# Editing a minibinder against translocon-associated protein subunit beta

The target is translocon-associated protein subunit beta from Digenea, or possibly one domain of it.

Target sequence: MVLQVFFSCAFLFVTVSGQASDVARLAVSKQVLNEYIFQGKELTILYTIYNLHSSRPARDVELFDSYSDTEFIQIHGSKSARWPHISAGTNVTHAVVLLPQAAGTYNFTSATITYNLGDPSKTIIGEFLPSTSIVLTVFVSECMLIRLRLGLFWPFL

Starting binder sequence: SKEEMKKFIDEVLKGLREQRRAMGKLRIAMPKQVRINLKLLANDEEDVIERYRKIAERMMKENDESMASTDEFIEQLEEMRKRL

Co-folded model of the target and the binder:
């Protein structure tokens, strides 16, 4: 049985300038759904946006992420997603499927969120925190790593 | 060959140790960032603060579980390598 291991990015509540006291607060998570990542095999990233406020919706929510288009080919989803609103006390999700082109170590850090509170001229912008570098390791061979995990090299050639 | 197996295990161990190191840095950084965020929420309603706290606790727990799984795999490979 393969254990699913999530490599979670830091999550942030999003705030810019507090002009209104009753402001929707968003928290964001970015998770890698693969226990291990391999070159040439699909990598799935799941974003979750939580509206922490119990009564105020967030409006015109937009998520942007960035990653190298040459190192990660996008198979499904997009670098951005938009929600007309996120109801109070609920969350929304967005998934991206990427295909890593080569084994190695990759920096996998920030996404940006924008939203407003009903006045489009007062858009709020936020980024994920902490700013600690998040590094993903891409392995060469799934077959060989799984054989090692299961101990299938006992009869050694 | 036996030498090819040793080389392959060593390469995988290198990658696992790199990933474990990154998880460890995050394990140190996440509580600090959560503390900063809780200060930013200090004047919000208690239900807002509690929702954030629960999300943060889950993310930190998931990172700890990932570190434990990676540590188990490293130990398995180190024992296998020792026997070669």
């Amino acid at each position: 049985m393969v254990l699913q291991v999530f490599f979670s990015c830091a999550f942030l509540f999003v705030t810019v300038s507090g002009q209104a006291s009753d402001v929707a607060r968003l928290a964001v998570s970015k998770q890698v759904l693969n226990e291990y990542i391999f070159q040439g095999k699909e990598l799935t990233i799941l974003y979750t946006i939580y509206n922490l406020h119990s009564s105020r919706p967030a409006r015109d929510v937009e998520l942007f992420d960035s990653y190298s288009d040459t190192e990660f080919i996008q198979i499904h989803g997009s670098k951005s997603a938009r929600w007309p609103h996120i109801s109070a006390g609920t969350n929304v999700t967005h998934a991206v499927v990427l295909l890593p082109q080569a084994a190695g170590t990759y920096n996998f850090t920030s996404a940006t969120i924008t939203y407003n509170l009903g006045d489009p001229s007062k858009t709020i912008i936020g980024e994920f925190l902490p700013s600690t570098s998040i590094v993903l390791t891409v392995f060469v061979s799934e077959c060989m790593l799984i054989r090692l995990r299961l101990g299938l090299f006992w009869p050694f050639l | 060959s036996k030498e090819e197996m040793k080389k392959f295990i060593d390469e995988v161990l290198k990658g696992l140790r790199e990933q474990r190191r990154a998880m460890g840095k995050l394990r140190i950084a996440m509580p600090k960032q959560v503390r900063i965020n809780l200060k930013l929420l200090a004047n919000d309603e208690e239900d807002v603060i509690e929702r954030y706290r629960k999300i943060a606790e889950r993310m930190m727990k998931e990172n700890d579980e990932s570190m434990a799984s990676t540590d188990e795999f490293i130990e398995q490979l180190e024992e296998m390598r020792k026997r070669l």

Every structure and outcome here is a computed prediction, and no binding has been measured.

## Design 1: binder Arg51

Q: How would histidine in place of Arg51 change the binder's engagement with the target?

A: Predicted engagement is about the same as for the parent, meaning the best design so far, here the starting binder. Arg51, in the second helix, hydrogen-bonds to the backbone of target Leu52 and lies against Leu52 and Ser54. Histidine keeps only the Leu52 packing, while binder Gln19 gains a hydrogen bond to the backbone of target Glu35, which may compensate. The edit is not kept.

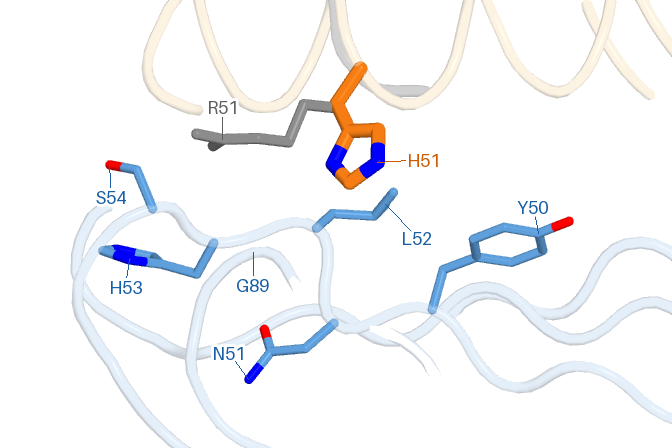
Histidine (orange) in place of Arg51 (gray), with target residues in blue, including Leu52, His53 and Ser54. In every panel, a dashed line is a polar contact in that particular model; the discussion ignores those that don't recur across predictions.

## Design 2: binder Ser1

Q: Imagine a binder that differs from the parent only by glycine in place of Ser1. How would its affinity compare?

A: Predicted affinity is comparable. Ser1, at the tip of the chain, only grazes target Phe156, and glycine makes no lasting contact, so there seems little to lose. The parent stays.

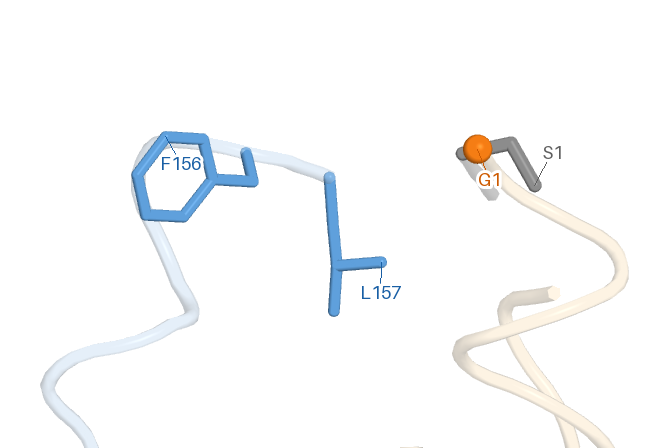
Glycine in place of Ser1, with target Phe156 and Leu157.

## Design 3: binder Ser69

Q: Should the design with methionine in place of Ser69 be considered a downgrade?

A: Yes, it is a predicted downgrade. Ser69, in the second helix, hydrogen-bonds to target Glu35, whereas methionine has no hydroxyl and just brushes that residue. Binder Asp47 and Arg51 also lose their contacts with target Ser54. This site probably suits a small polar group, and the edit is dropped.

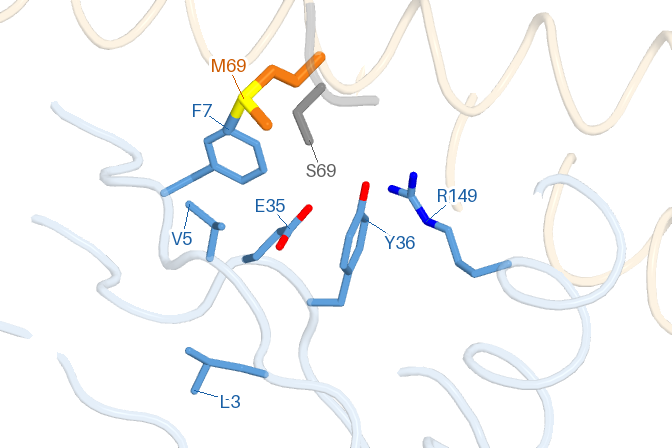
Methionine in place of Ser69, with target Glu35, Tyr36 and Arg149.

## Design 4: binder Gly15

Q: What would leucine in place of Gly15 do to engagement?

A: It weakens predicted engagement. Gly15, in the first helix, lies close to target Thr137 and Phe139, and leucine packs against both. But neighboring binder Leu16 loses target Tyr36, and the contacts of binder Asp47 and Arg51 with target Ser54 disappear. The added bulk may keep the binder from seating as before, so glycine stays.

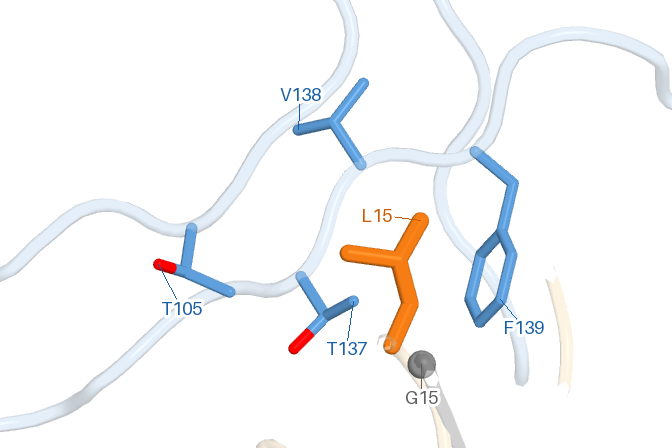
Leucine in place of Gly15, with target Thr105, Thr137 and Phe139.

## Design 5: binder Phe73

Q: Suppose the only edit is leucine in place of Phe73. How would affinity compare with the parent's?

A: Predicted affinity is lower. From the second helix, Phe73 nestles among target Tyr36, Leu145, Leu148 and Arg149. Leucine retains only a faint touch on Tyr36, and new contacts with target Val14 and Val16 elsewhere do not make up for it. Although hydrophobic, leucine seems too small for the space the ring fills. Phe73 stays.

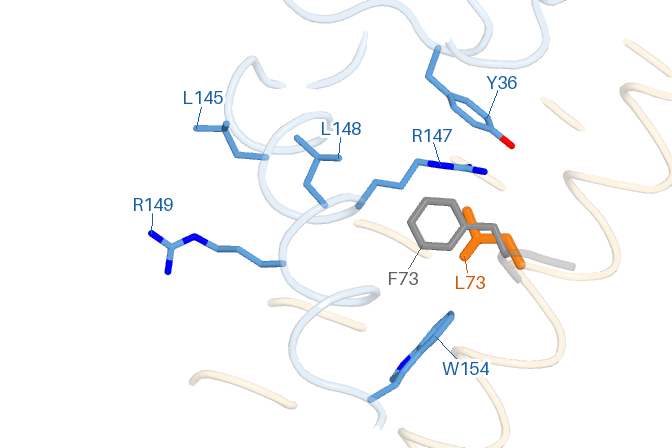
Leucine in place of Phe73, with target Tyr36, Leu145, Leu148 and Arg149.

## Design 6: binder Leu40

Q: Is glutamate in place of Leu40 a step down from the parent?

A: No, it is a predicted upgrade. Leu40, late in the first helix, rests on target Phe13. Glutamate gives that up and only skims target Ala20 and Arg25, while binder Met23 loses target Phe7. A negative charge near Arg25 may help, but these light contacts do not explain the gain by themselves. This design becomes the parent.

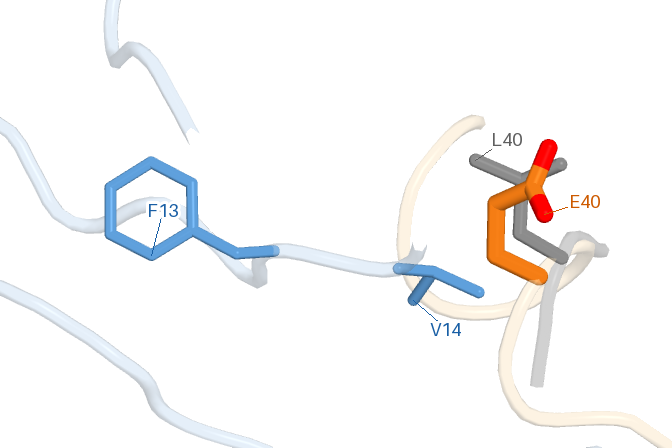
Glutamate in place of Leu40, with target Phe13 and Val14.

## Design 7: binder Asn37

Q: How would leucine in place of Asn37 affect engagement?

A: Engagement is predicted to weaken. Asn37, in the first helix, has no stable target contact, and leucine reaches target Val14. Meanwhile binder Leu16 loses target Tyr36 and binder Met59 loses target Gln31. The new hydrophobic contact may come at the cost of fit elsewhere. The edit is dropped.

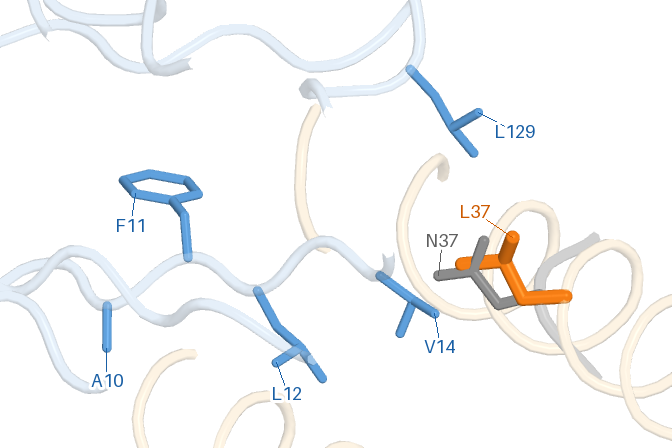
Leucine in place of Asn37, with target Phe11, Leu12 and Val14.

## Design 8: binder Thr70

Q: Picture the parent with valine in place of Thr70. How would its affinity compare?

A: Computed affinity is roughly unchanged. Thr70, in the second helix, makes no consistent target contact in this parent, and valine only brushes target Tyr36. The side chains are similar in size and shape, which probably makes the exchange easy to absorb. The parent is retained.

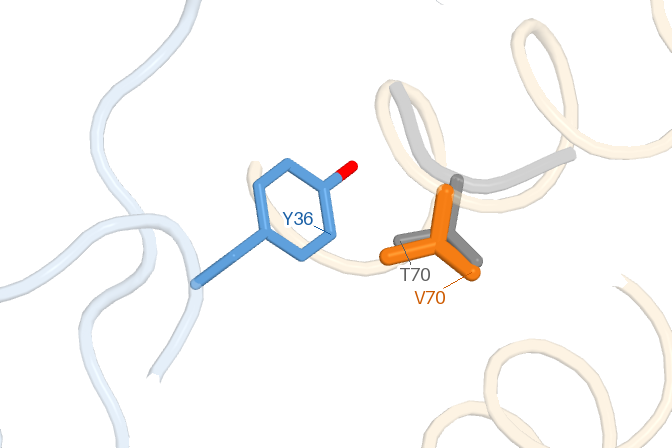
Valine in place of Thr70, with target Tyr36.

## Design 9: binder Phe73

Q: Would lysine in place of Phe73 count as a downgrade?

A: Yes, a large predicted downgrade. Lysine still lies against target Tyr36 and forms a salt bridge with target Glu35, but abandons the ring's contacts with Leu145, Leu148 and Arg149. The binder shifts on the target, and its Ser69 loses the hydrogen bond to Glu35. A charge pair appears to be a poor substitute for broad nonpolar packing, and the edit is discarded.

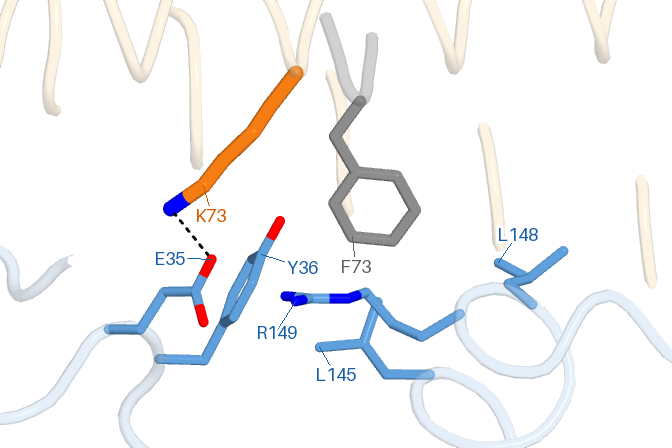
Lysine in place of Phe73, with target Glu35, Tyr36, Leu145, Leu148 and Arg149.

## Design 10: binder Phe73

Q: How would methionine in place of Phe73 change engagement?

A: It greatly weakens predicted engagement. Methionine holds on to target Arg149 but loses Tyr36, Leu145 and Leu148. Taken with leucine and lysine, this suggests that neither hydrophobicity nor length is enough, and that the site prefers a broad, flat ring. Phe73 remains.

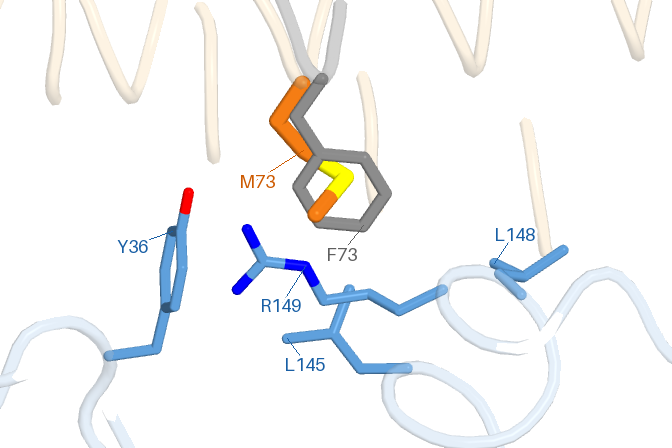
Methionine in place of Phe73, with target Tyr36, Leu145, Leu148 and Arg149.

## Design 11: binder Leu41

Q: Imagine asparagine in place of Leu41 as the only edit. How would affinity compare?

A: Predicted affinity is much lower. Leu41, near the end of the first helix, packs against target Arg25, and asparagine hydrogen-bonds to it instead. Arginine has a nonpolar stalk as well as a charged tip, and covering it may be worth more than a hydrogen bond that competes with water. Asparagine is also less suited to a helix. Leucine stays.

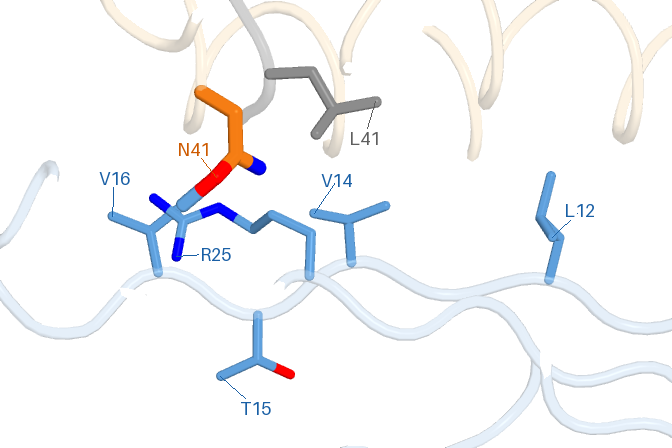
Asparagine in place of Leu41, with target Val14, Val16 and Arg25.

## Design 12: binder Ser69

Q: Should alanine in place of Ser69 be considered a downgrade?

A: Yes, according to the prediction. In this parent, Ser69 hydrogen-bonds to target Glu35 and Arg149. Alanine loses these bonds and settles against target Val5. Since small alanine and large methionine both fare worse, the missing hydroxyl is a likelier cause than size. The edit is dropped.

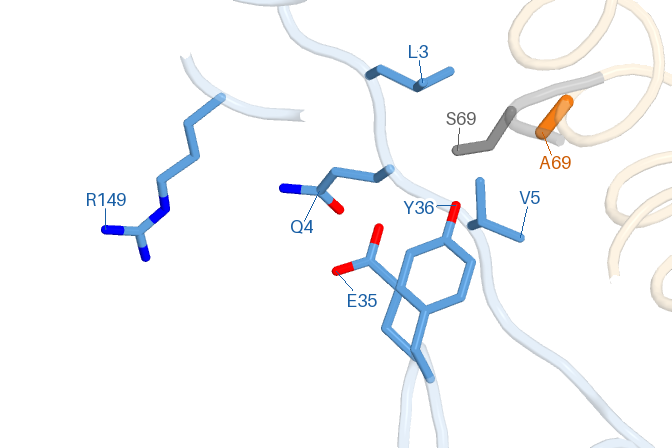
Alanine in place of Ser69, with target Val5, Glu35 and Arg149.

## Design 13: binder Asn37

Q: What would aspartate in place of Asn37 do to engagement?

A: It strengthens predicted engagement. Where asparagine has no lasting contact, aspartate lies against target Phe13 and Val14. Binder Gln19 gains a hydrogen bond to the backbone of target Glu35 and packs against Tyr36, and binder Leu26 meets target Phe11. Leucine also reaches Val14 yet fares worse, so the benefit probably lies in the wider fit, though the contacts do not show why a negative charge helps. This design, which retains Glu40, becomes the parent.

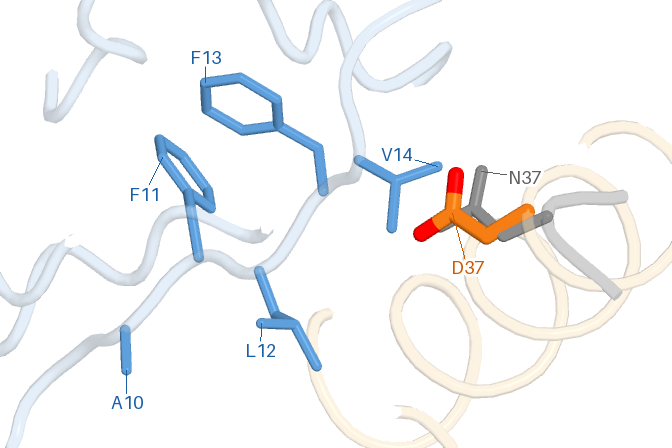
Aspartate in place of Asn37, with target Leu12, Phe13 and Val14.

## Design 14: binder Ile55

Q: Consider the parent with leucine in place of Ile55. How would its affinity compare?

A: Predicted affinity is far lower. Ile55, in the second helix, touches target Leu12 and Tyr50, while leucine keeps only Tyr50. Binder Gln19 moves from target Glu35 and Tyr36 to the backbone of Thr137, and binder Val12 loses target Leu148. Isoleucine and leucine differ only in where they branch, so precise shape seems to matter here. Ile55 stays.

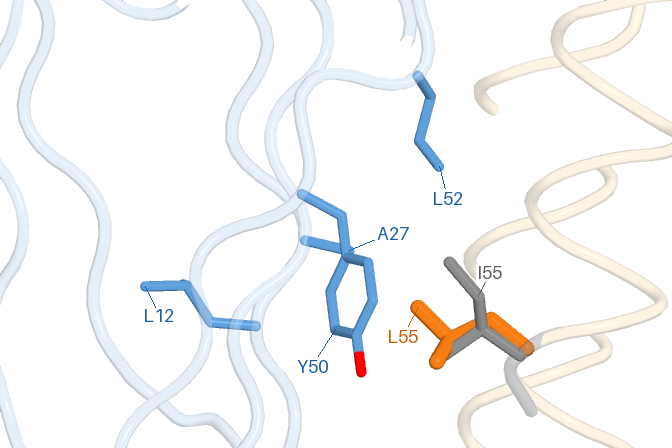
Leucine in place of Ile55, with target Leu12, Tyr50 and Leu52.

## Design 15: binder Leu84

Q: Is threonine in place of Leu84 a step down?

A: No, it is predicted to be essentially a lateral move. Leu84 ends the binder chain and only glances off target Leu157, and threonine makes no persistent contact. Like the other terminus, this one appears to contribute little. The parent stays.

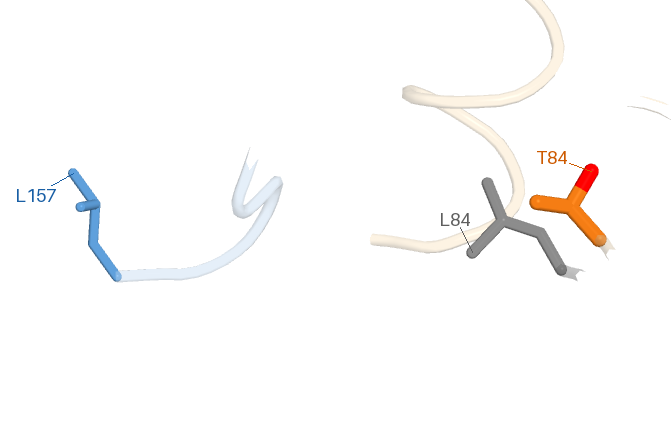
Threonine in place of Leu84, with target Leu157.

## Design 16: binder Thr70

Q: How would proline in place of Thr70 change engagement?

A: Predicted engagement weakens sharply, and no reliable bound arrangement emerges. In this parent, Thr70 hydrogen-bonds to target Tyr36. Proline lacks both that hydroxyl and the backbone amide hydrogen a helix relies on. Because valine is tolerated in an earlier parent, the likelier problem is distortion of the helix between binder Ser69 and Phe73. The edit is discarded.

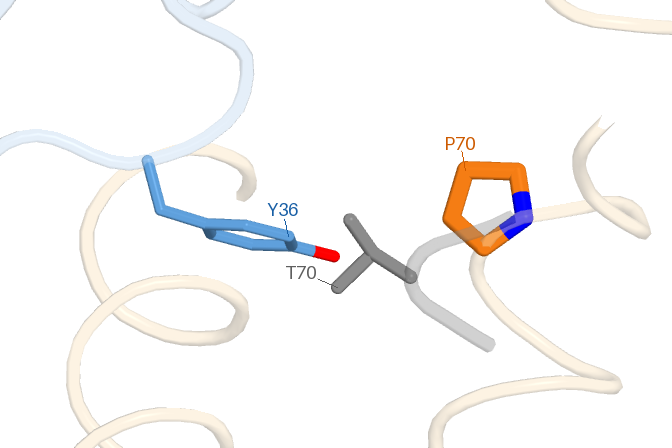
Proline in place of Thr70, laid onto the parent's pose, with target Tyr36.

## Design 17: binder Asp47

Q: Imagine a binder differing only by leucine in place of Asp47. How would its affinity compare?

A: Affinity is expected to be lower. Asp47, early in the second helix, hydrogen-bonds to target Ser54, which leucine scarcely reaches. Binder Glu45 takes up a bond to Ser54, but binder Leu26 loses target Phe11 and binder Thr70 loses target Tyr36. A polar partner for this target loop seems preferable at position 47, so aspartate stays.

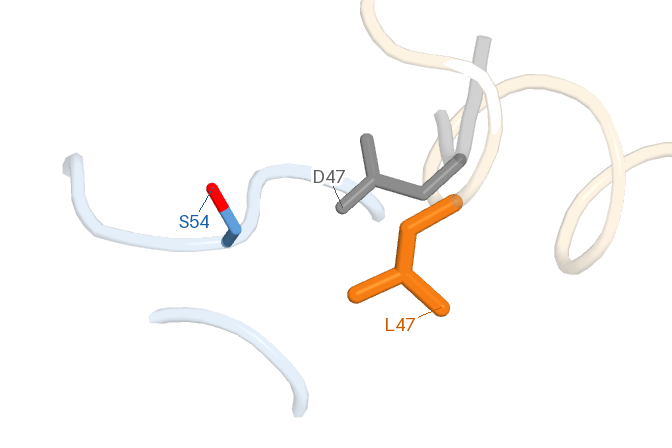
Leucine in place of Asp47, with target Ser54.

## Design 18: binder Phe73

Q: With Asp37 and Glu40 in the parent, would leucine in place of Phe73 be a downgrade?

A: Yes, a large predicted one. Leucine packs against target Tyr36 and Arg149 but loses the ring's contacts with Leu145 and Leu148. The binder changes position, its Val12 leaving target Leu148 and its Asp37 leaving target Phe13. The ring appears to help hold the whole interface in place, and the edit is dropped.

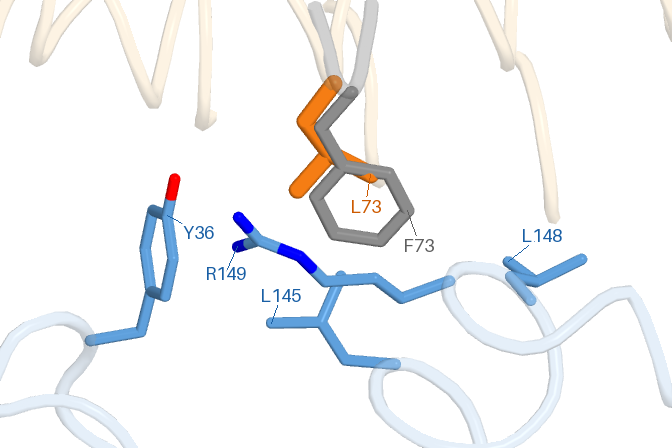
Leucine in place of Phe73, with target Tyr36, Leu145, Leu148 and Arg149.

## What this target wants from a binder

The best design overall is design 13, carrying glutamate in place of Leu40 and aspartate in place of Asn37. It is predicted to bind better than the starting binder, with a confidently modelled interface.

Final binder sequence: SKEEMKKFIDEVLKGLREQRRAMGKLRIAMPKQVRIDLKELANDEEDVIERYRKIAERMMKENDESMASTDEFIEQLEEMRKRL

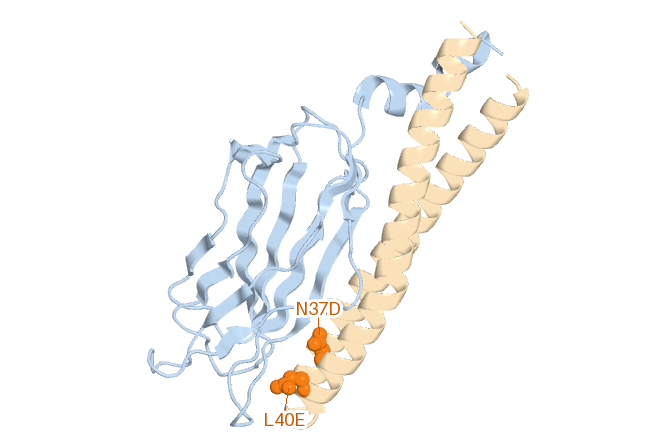
The whole final complex, with the target pale blue, the binder pale orange and the side chains that differ from the start as orange spheres.

The predictions favor well-fitted nonpolar side chains at key binder positions: phenylalanine at 73 among target Tyr36, Leu145, Leu148 and Arg149, isoleucine at 55 against target Leu12 and Tyr50, and leucine at 41 against target Arg25. Binder Met5, Phe8, Val12, Leu16 and Leu77 add hydrophobic packing, though no edit tests them.

They also favor specific polar groups on the binder: serine at 69 for target Glu35 and Arg149, aspartate at 47 for target Ser54, and acidic residues at 37 and 40. In the final model, Asp37 rests against target Phe13 and Val14, while Glu40 joins binder Asp44 in forming salt bridges with target Arg25. The binder's termini tolerate the edits tried, as does position 51.

The predictions argue against leucine at 15, 37, 47 or 55, proline at 70, and giving up the ring at 73 or the hydroxyl at 69. A new contact is worth having only if the rest of the interface holds.